Substitutions in a minibinder against pseudoazurin

The target is pseudoazurin from Pseudomonadota: MKKLALTLLITLFALTAFSEEHTVKMLNAGKEGMMVFEPAVLSIKKGDTVKFIATDMSHNSSSVEGMIPDGAEPWIGGLSQNVEVTLTKEGVYVYQCTPHNMMAMIGVIKVESSANLMQVKQKAESYKKTFLMNQERLDNYLSQI

The starting minibinder is: MKEKEKRRRRIKKEIRRIAKKVLKKSDNPYIRQFAKDMLELADSEKMSDEEVEEFLEALKKLQ

Predicted structure:
């Protein structure tokens, strides 16, 4: 009985999920062009953390209303500040650098699945109208998940 | 080569001119930030020739 109880305890401890931390840089210039998050497309597991790093100044990371899973917590990062978000709801999240929205400084995170992708694509049609440049960037990112 | 460089310099000059006009005209903080960034980028060599053209066209929409 004691050996079985110890085995069960070790098994329960091993079932604790390990969350992963992912880093996203906020850049004036990167591989995709000007005003980019790198990586701009990220697939993660439930409970993982995304750390947005203010590598260049005057950027933030904020979730886009209506373009995150239902029931997910939105975030609004401070300008020129690092911000961490832990994502526990499955689905697709679109986020932006708020002051650079018109340049399509945006990114996409998939947590496990893309169940809400149709809703995100529908909202994206009106959201893209705020872009003055890089009009295809969001569609390109959404095609990768 | 010389023609491309002259065009690039002319476009950067126009970017600066319009961005300063936008900053005098607009109270919208996001439009103002876009214009400030255009001034900073125009003084750098970080933009591609294609980006320089695209940024000018975006600024013209804000005049």
């Amino acid at each position: 009985m004691k050996k079985l109880a110890l085995t069960l305890l070790i098994t329960l401890f091993a079932l604790t999920a390990f969350s992963e931390e992912h880093t996203v840089k906020m850049l004036n210039a990167g591989k995709e062009g000007m005003m980019v998050f790198e990586p701009a497309v990220l697939s993660i597991k439930k409970g993982d953390t995304v750390k947005f790093i203010a590598t260049d100044m005057s950027h933030n990371s904020s979730s886009v209303e209506g373009m995150i899973p239902d029931g997910a917590e939105p975030w609004i990062g401070g300008l020129s500040q690092n911000v961490e978000v832990t994502l526990t709801k499955e689905g697709v999240y679109v986020y932006q650098c708020t002051p650079h929205n018109m340049m399509a400084m945006i990114g996409v995170i998939k947590v496990e699945s893309s169940a809400n992708l149709m809703q995100v694509k529908q909202k994206a049609e009106s959201y893209k109208k705020t872009f003055l440049m890089n009009q295809e960037r969001l569609d390109n990112y959404l095609s990768q998940i | 080569m010389k023609e491309k460089e002259k065009r690039r310099r002319r476009i950067k000059k126009e970017i600066r001119r319009i961005a300063k006009k936008v900053l005098k005209k607009s109270d919208n903080p996001y439009i103002r930030q876009f214009a400030k960034d255009m001034l900073e980028l125009a003084d750098s060599e970080k933009m591609s020739d294609e980006e320089v053209e695209e940024f000018l066209e975006a600024l013209k929409k804000l005049q």

Every structure and every effect on binding here is a computed prediction, with nothing measured.

1. The binder with I to V at position 31, E to Q at position 54, F to Y at position 55 and A to K at position 58 is a weaker predicted hit than the starting design. Originally, binder I31 meets target M102, while E54, F55 and A58 cover target M34, M103, L132 and M133 between them. The candidate cannot be placed reliably, perhaps because a hydroxyl and a charge suit that greasy surface poorly. The starting design remains the current lead.

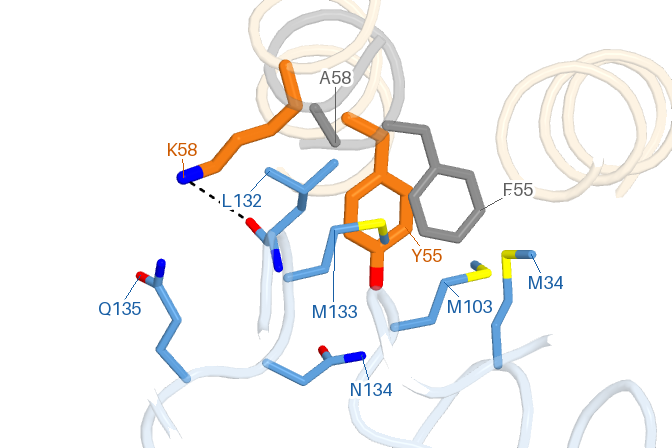
F to Y at position 55 and A to K at position 58, old side chains gray and new orange, with target residues including M34, M103, L132 and M133 in blue. These views use one predicted model apiece and draw its polar contacts as dashes; the text goes by what most predictions agree on, which may be fewer bonds.

2. The variant with Y to A at position 30, K to Y at position 36 and V to A at position 52 is predicted to bind neither better nor worse than the current lead, which stays. Binder Y30 rests against target T98 and P99, whereas alanine only grazes target M102, and binder D37 loses target M35. The ring therefore seems dispensable. Positions 36 and 52 have no lasting contact either way.

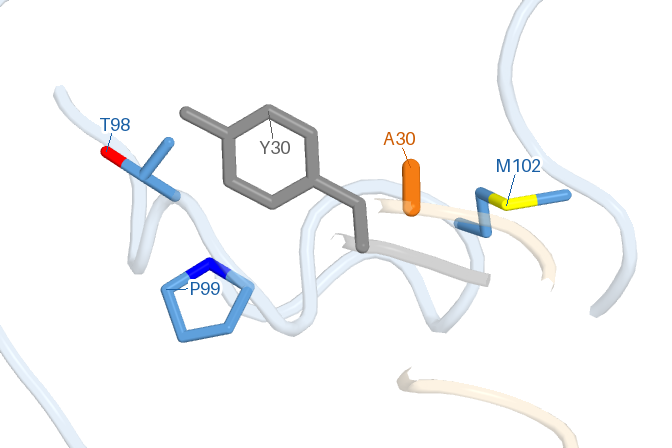
Y to A at position 30, with target T98, P99 and M102.

3. Predicted binding strength with D to E at position 37, F to W at position 55 and L to D at position 62 is lower than for the current lead. In the lead, binder D37 hydrogen bonds to target H100, F55 sits among target methionines, and L62 meets target L132. The new binding mode is uncertain, though a carboxylate facing leucine is a plausible liability.

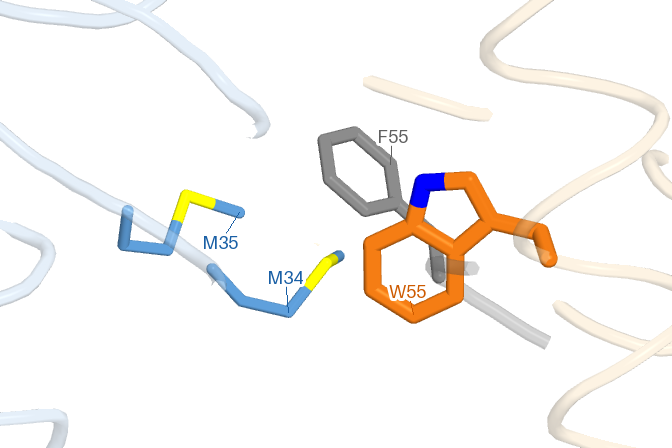
F to W at position 55, with target M34 and M35 and the old binder overlaid on the new pose.

4. The binder with K to E at position 21, K to Y at position 36, A to I at position 42 and E to D at position 51 is a stronger predicted hit and becomes the current lead. Only position 51 contacts the target, meeting its M34 before and after. Elsewhere, binder L41 gains target N28 and M35, and binder K46 gains target A29. The binder may settle closer to these loop residues, but no single substitution can be credited.

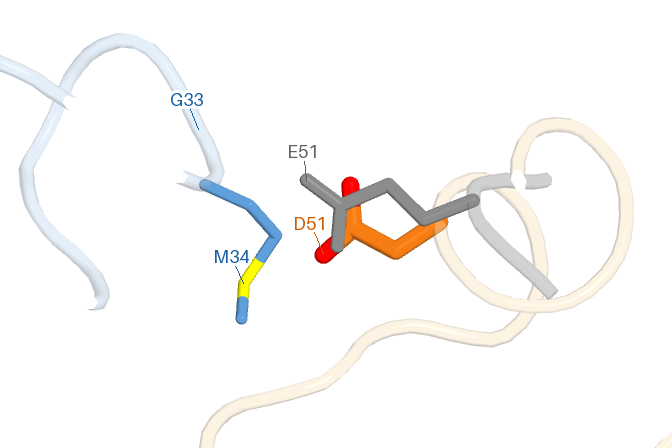
E to D at position 51, with target G33 and M34.

5. The variant with Y to F at position 30, L to I at position 41, F to T at position 55 and A to E at position 58 looks like a far worse binder in the prediction. No dependable complex emerges. The lead's L41 spans target N28, M34 and M35, F55 meets target M34 and M133, and A58 faces target L132. Threonine and glutamate probably make this hydrophobic face too polar.

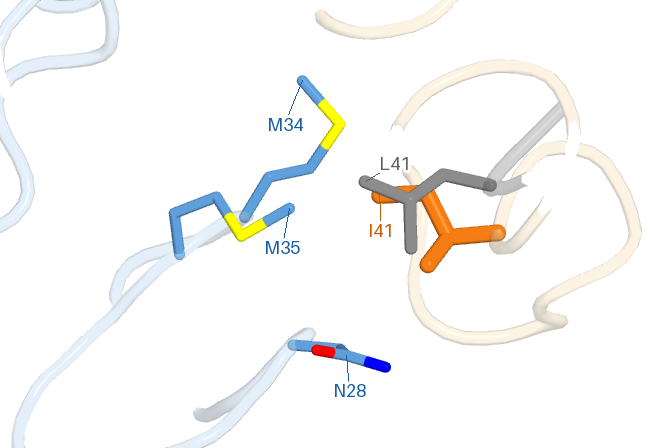
L to I at position 41, with target N28, M34 and M35.

6. Computed binding strength with F to Y at position 34 and A to L at position 58 is far lower than for the current lead. Binder F34 lies among target M102, M103, L132 and M133, and binder A58 adjoins that same leucine. A buried hydroxyl or extra bulk could disrupt this cluster, but the candidate's placement is too uncertain to tell.

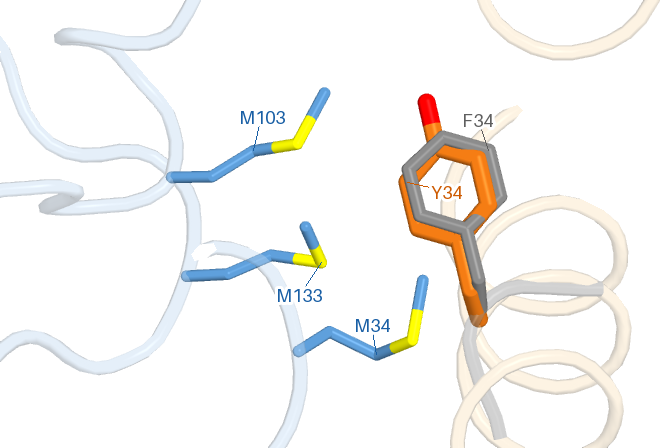
F to Y at position 34, with target M34, M103 and M133 and the old binder overlaid on the new pose.

7. The binder with D to L at position 51 and K to H at position 61 is a weaker predicted hit than the current lead. Binder K61 hydrogen bonds to the backbone of target L132, while the shorter histidine merely brushes that residue. L51 only skims target M34 and M133 despite being more hydrophobic. Binder L41 also loses target N28 and M35, and F55 loses target M34, suggesting a generally looser fit.

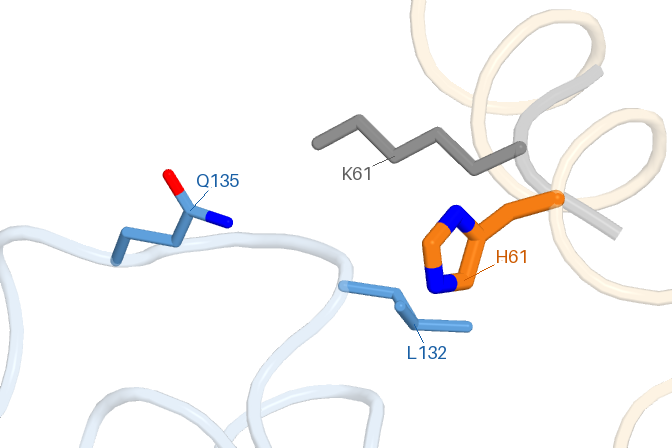
K to H at position 61, with target L132 and Q135.

8. The variant with Y to A at position 30 and S to N at position 44 is modelled as a better binder and becomes the current lead. Binder A30 sits against target M102, which tyrosine only grazed. In the binder's loop, N44 reaches target M34 where serine had no stable partner, and L41 gains target M103. Alanine brought no evident gain in candidate 2, which hints at asparagine, though the backgrounds differ.

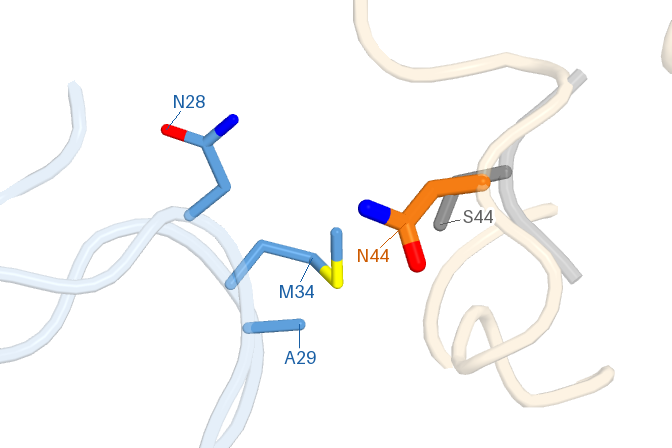
S to N at position 44, with target N28, A29 and M34.

9. Predicted binding strength with I to Y at position 31, Q to I at position 33, D to I at position 37 and F to M at position 55 falls far below the current lead's. Binder Y31 engages target M102 more fully, but I33 nearly lets go of target P99. I37 touches target H100 without aspartate's hydrogen bond, and M55 keeps only target M133. Binder K61 loses its backbone bond too, so the lost polar anchors may outweigh any added hydrophobicity.

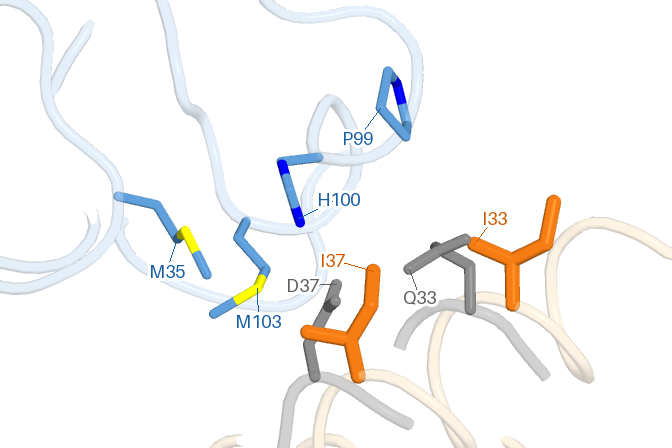
D to I at position 37 and Q to I at position 33, with target M35, P99, H100 and M103.

10. The binder with E to L at position 54 and F to I at position 55 is a much weaker predicted hit than the current lead. Leucine cannot reproduce the hydrogen bond from binder E54 to the backbone of target N134. F55 bridges target M34, M103 and M133, but isoleucine reaches only the first. Binder F34 and L41 shed contacts as well, so the disturbance appears to spread from helix 3 to helix 2.

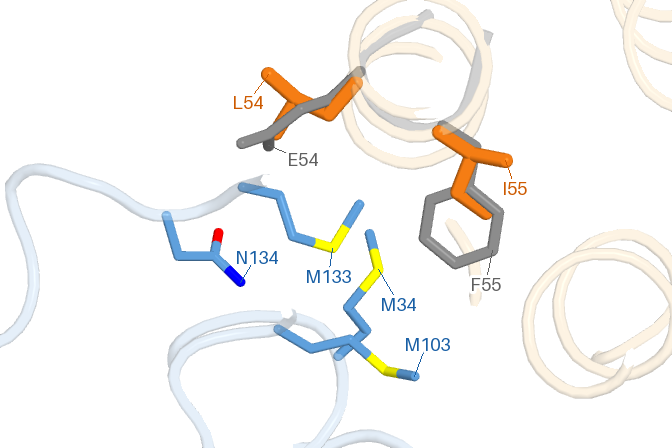
F to I at position 55 and E to L at position 54, with target M34, M103, M133 and N134.

11. The variant with L to M at position 41, N to T at position 44 and M to S at position 47 is predicted to bind worse than the current lead. Binder M41 retains leucine's methionine partners but misses target N28. T44 gives up target M34, and S47 hardly reaches it. Thinner coverage of that nonpolar side chain is a likely cost.

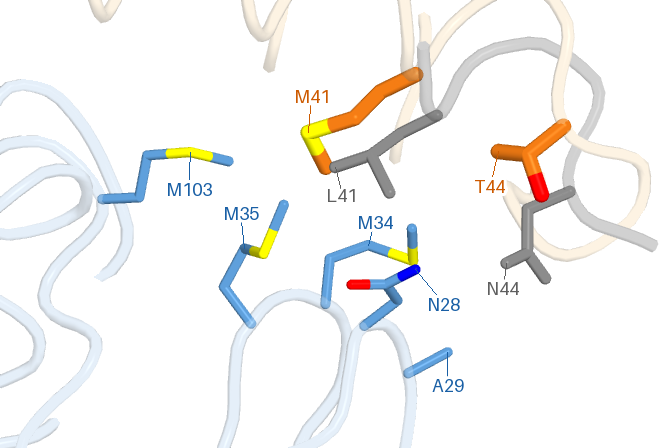
L to M at position 41 and N to T at position 44, with target N28, M34, M35 and M103.

12. Expected binding strength with D to L at position 37, E to K at position 54 and A to M at position 58 is far lower than for the current lead. The candidate has no trustworthy docked arrangement. It replaces the residues that hydrogen bond to target H100 and N134 and adds bulk beside target L132 and M133, and any of these changes could contribute.

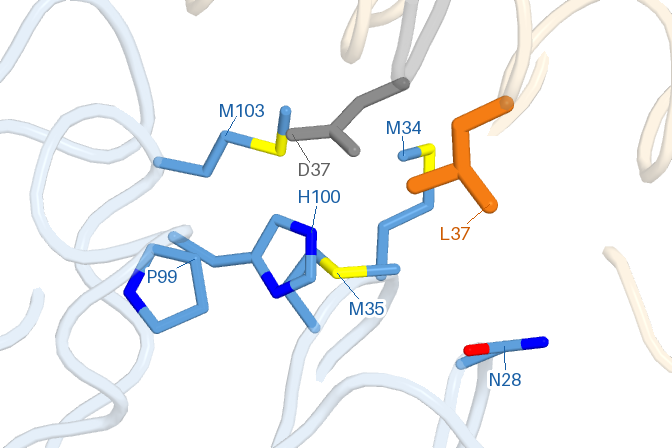
D to L at position 37, with target M35, H100, M103 and their neighbours.

13. The binder with M to V at position 38 and N to Q at position 44 is a weaker predicted hit than the current lead. Binder M38 lies against target M103, which the short, branched valine scarcely reaches. Q44 trades target M34 for a glancing contact with target N28, and binder D37 loses target M35. Side chain length may matter at both positions.

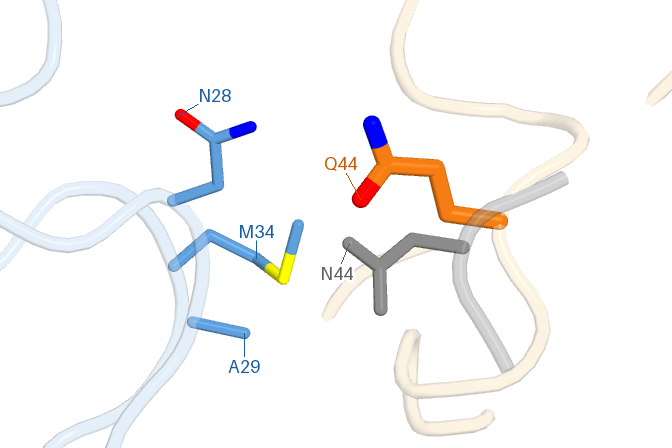
N to Q at position 44, with target N28, A29 and M34.

14. The variant with N to F at position 44, M to L at position 47 and F to I at position 55 is modelled as a far worse binder than the current lead. Binder F44 shifts to target N28 and A29, while binder L41 and K46 lose those respective partners. L47 preserves contact with target M34. As in candidate 10, I55 misses target M103 and M133, making the lost ring a recurring suspect.

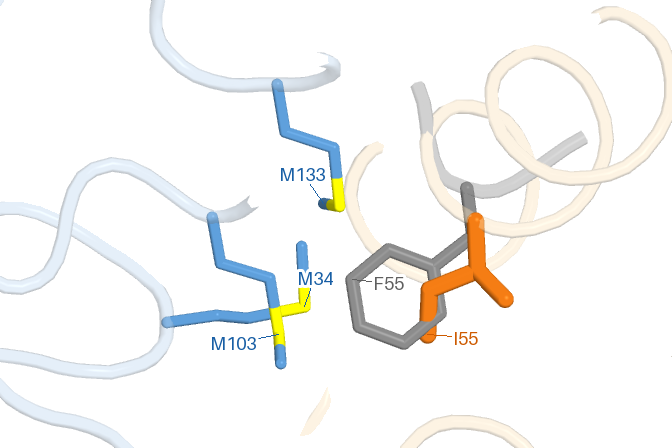
F to I at position 55, with target M34, M103 and M133.

15. Computed binding strength with I to Y at position 31, L to R at position 41, K to L at position 46 and K to Y at position 61 is far below the current lead's. The new contacts cannot be assigned with confidence. Arginine puts a charge where binder L41 nestles among target M34, M35 and M103, which is probably unfavorable. The lysines that meet target A29 and the backbone of target L132 are also gone.

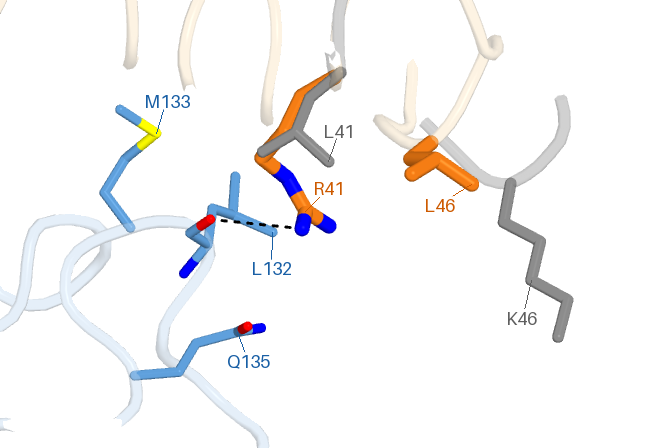
L to R at position 41 and K to L at position 46, with target L132, M133 and Q135 and the old binder overlaid on the new pose.

16. The binder with Q to I at position 33, N to F at position 44, E to T at position 54 and K to M at position 61 is a much weaker predicted hit than the current lead. Its position on the target is unresolved. In the lead, Q33 and N44 touch target P99 and M34, while E54 and K61 hydrogen bond to the target backbone. Threonine may be too short for that job, and methionine's side chain has no donor.

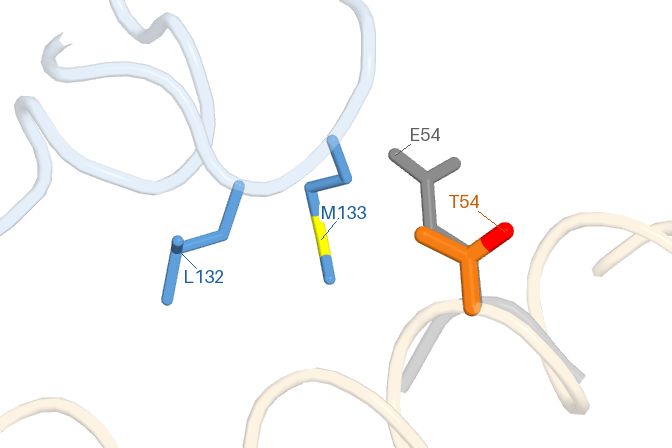
E to T at position 54, with target L132 and M133 and the old binder overlaid on the new pose.

17. The variant with A to Q at position 30, Q to T at position 33, F to V at position 34 and K to M at position 46 is predicted to bind far worse than the current lead. The lead's A30, Q33 and F34 form a continuous patch over target P99, M102 and nearby residues, and K46 meets target A29. With no reliable geometry for the candidate, the contacts do not identify a cause.

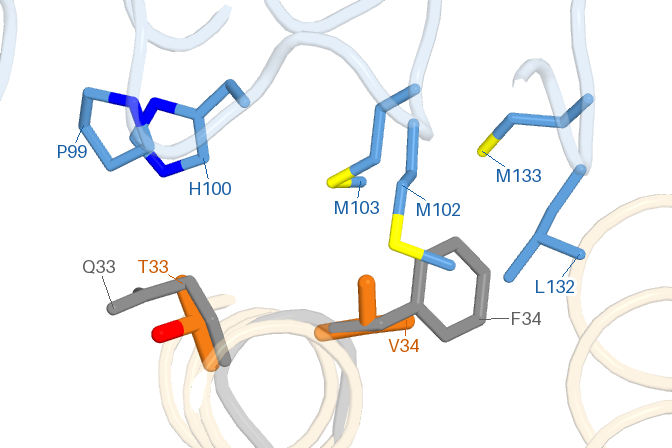
F to V at position 34 and Q to T at position 33, with target P99, M102, M103, L132 and M133.

18. Predicted binding strength with F to V at position 34, D to S at position 37 and E to R at position 40 is higher, making this the current lead. Binder V34 keeps target M102, M103 and L132 but drops M133. S37 preserves the hydrogen bond to target H100 while leaving target M35 and M103. Position 40 moves its light touch from target N28 to M57 and S58, and binder L41 loses target M103. These sparser contacts do not explain the gain, though removing a charge beside methionines might help.

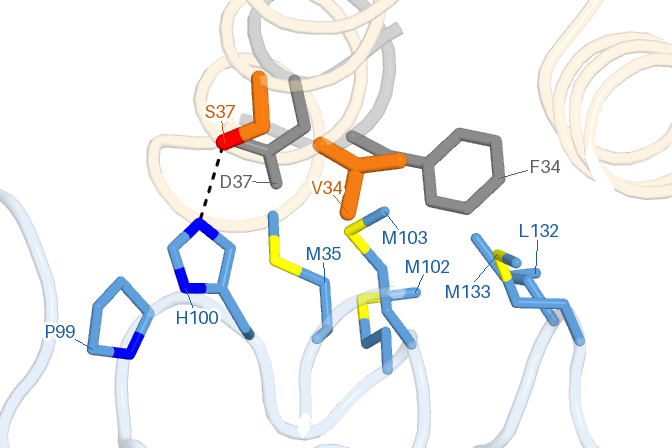
F to V at position 34 and D to S at position 37, with target H100, M102, M103, L132 and their neighbours.

19. The binder with Q to T at position 33 and V to A at position 52 is predicted to be a comparable hit to the current lead, so neither substitution is kept. Threonine rests on target P99 as glutamine does, and position 52 stays off the interface, consistent with the level result.

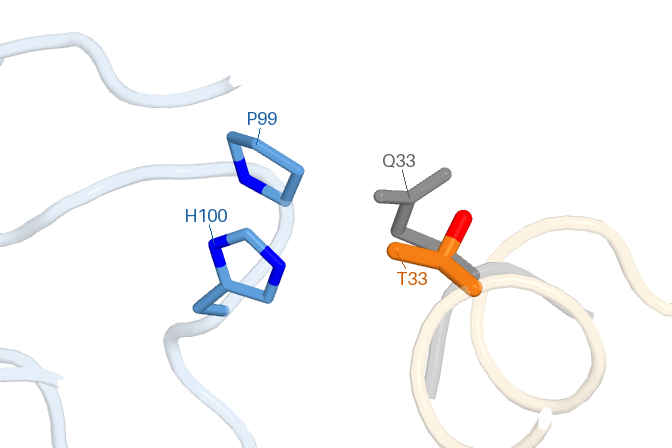
Q to T at position 33, with target P99 and H100.

Candidate 18 is the best design overall, with a confidently modelled interface and far better predicted binding than the start: MKEKEKRRRRIKKEIRRIAKEVLKKSDNPAIRQVAYSMLRLIDNEKMSDEDVEEFLEALKKLQ

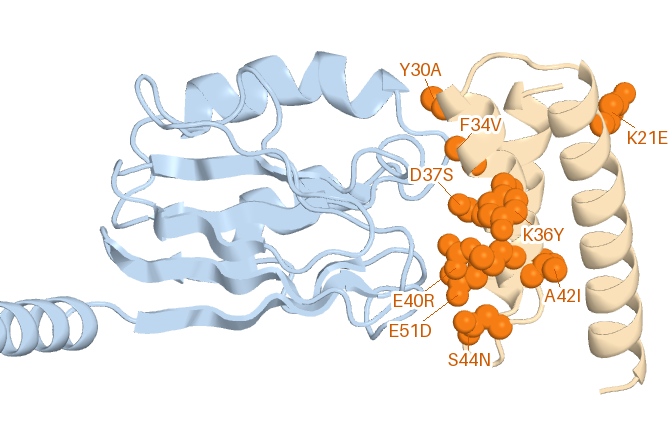
The final complex, with the target pale blue, the binder pale orange and side chains that differ from the start as orange spheres.

Against this target, the predictions favor a fitted hydrophobic face over the loop residues M34, M35, M102, M103, L132 and M133. On the binder, that means the broad ring of F55, leucine at 41, flexible methionines at 38 and 47, a small alanine at 58 and leucine at 62. Position 34 accepts phenylalanine or, in suitable company, valine.

They also favor hydrogen bonds around that face: serine or aspartate at binder position 37 for target H100, and the long E54 and K61 for the backbone of target N134 and L132. The rim appears more tolerant, taking alanine at binder position 30 and glutamine or threonine at 33. In the binder's loop, K46 covers target A29, while N44 belongs to an improving pair but has no steady contact in the final complex.

The changes to avoid are replacing binder F55 or L41, enlarging A58, putting charge into the hydrophobic face, and swapping the hydrogen bonding residues for nonpolar ones. Every candidate carries several substitutions, so these preferences are inferences from recurring patterns.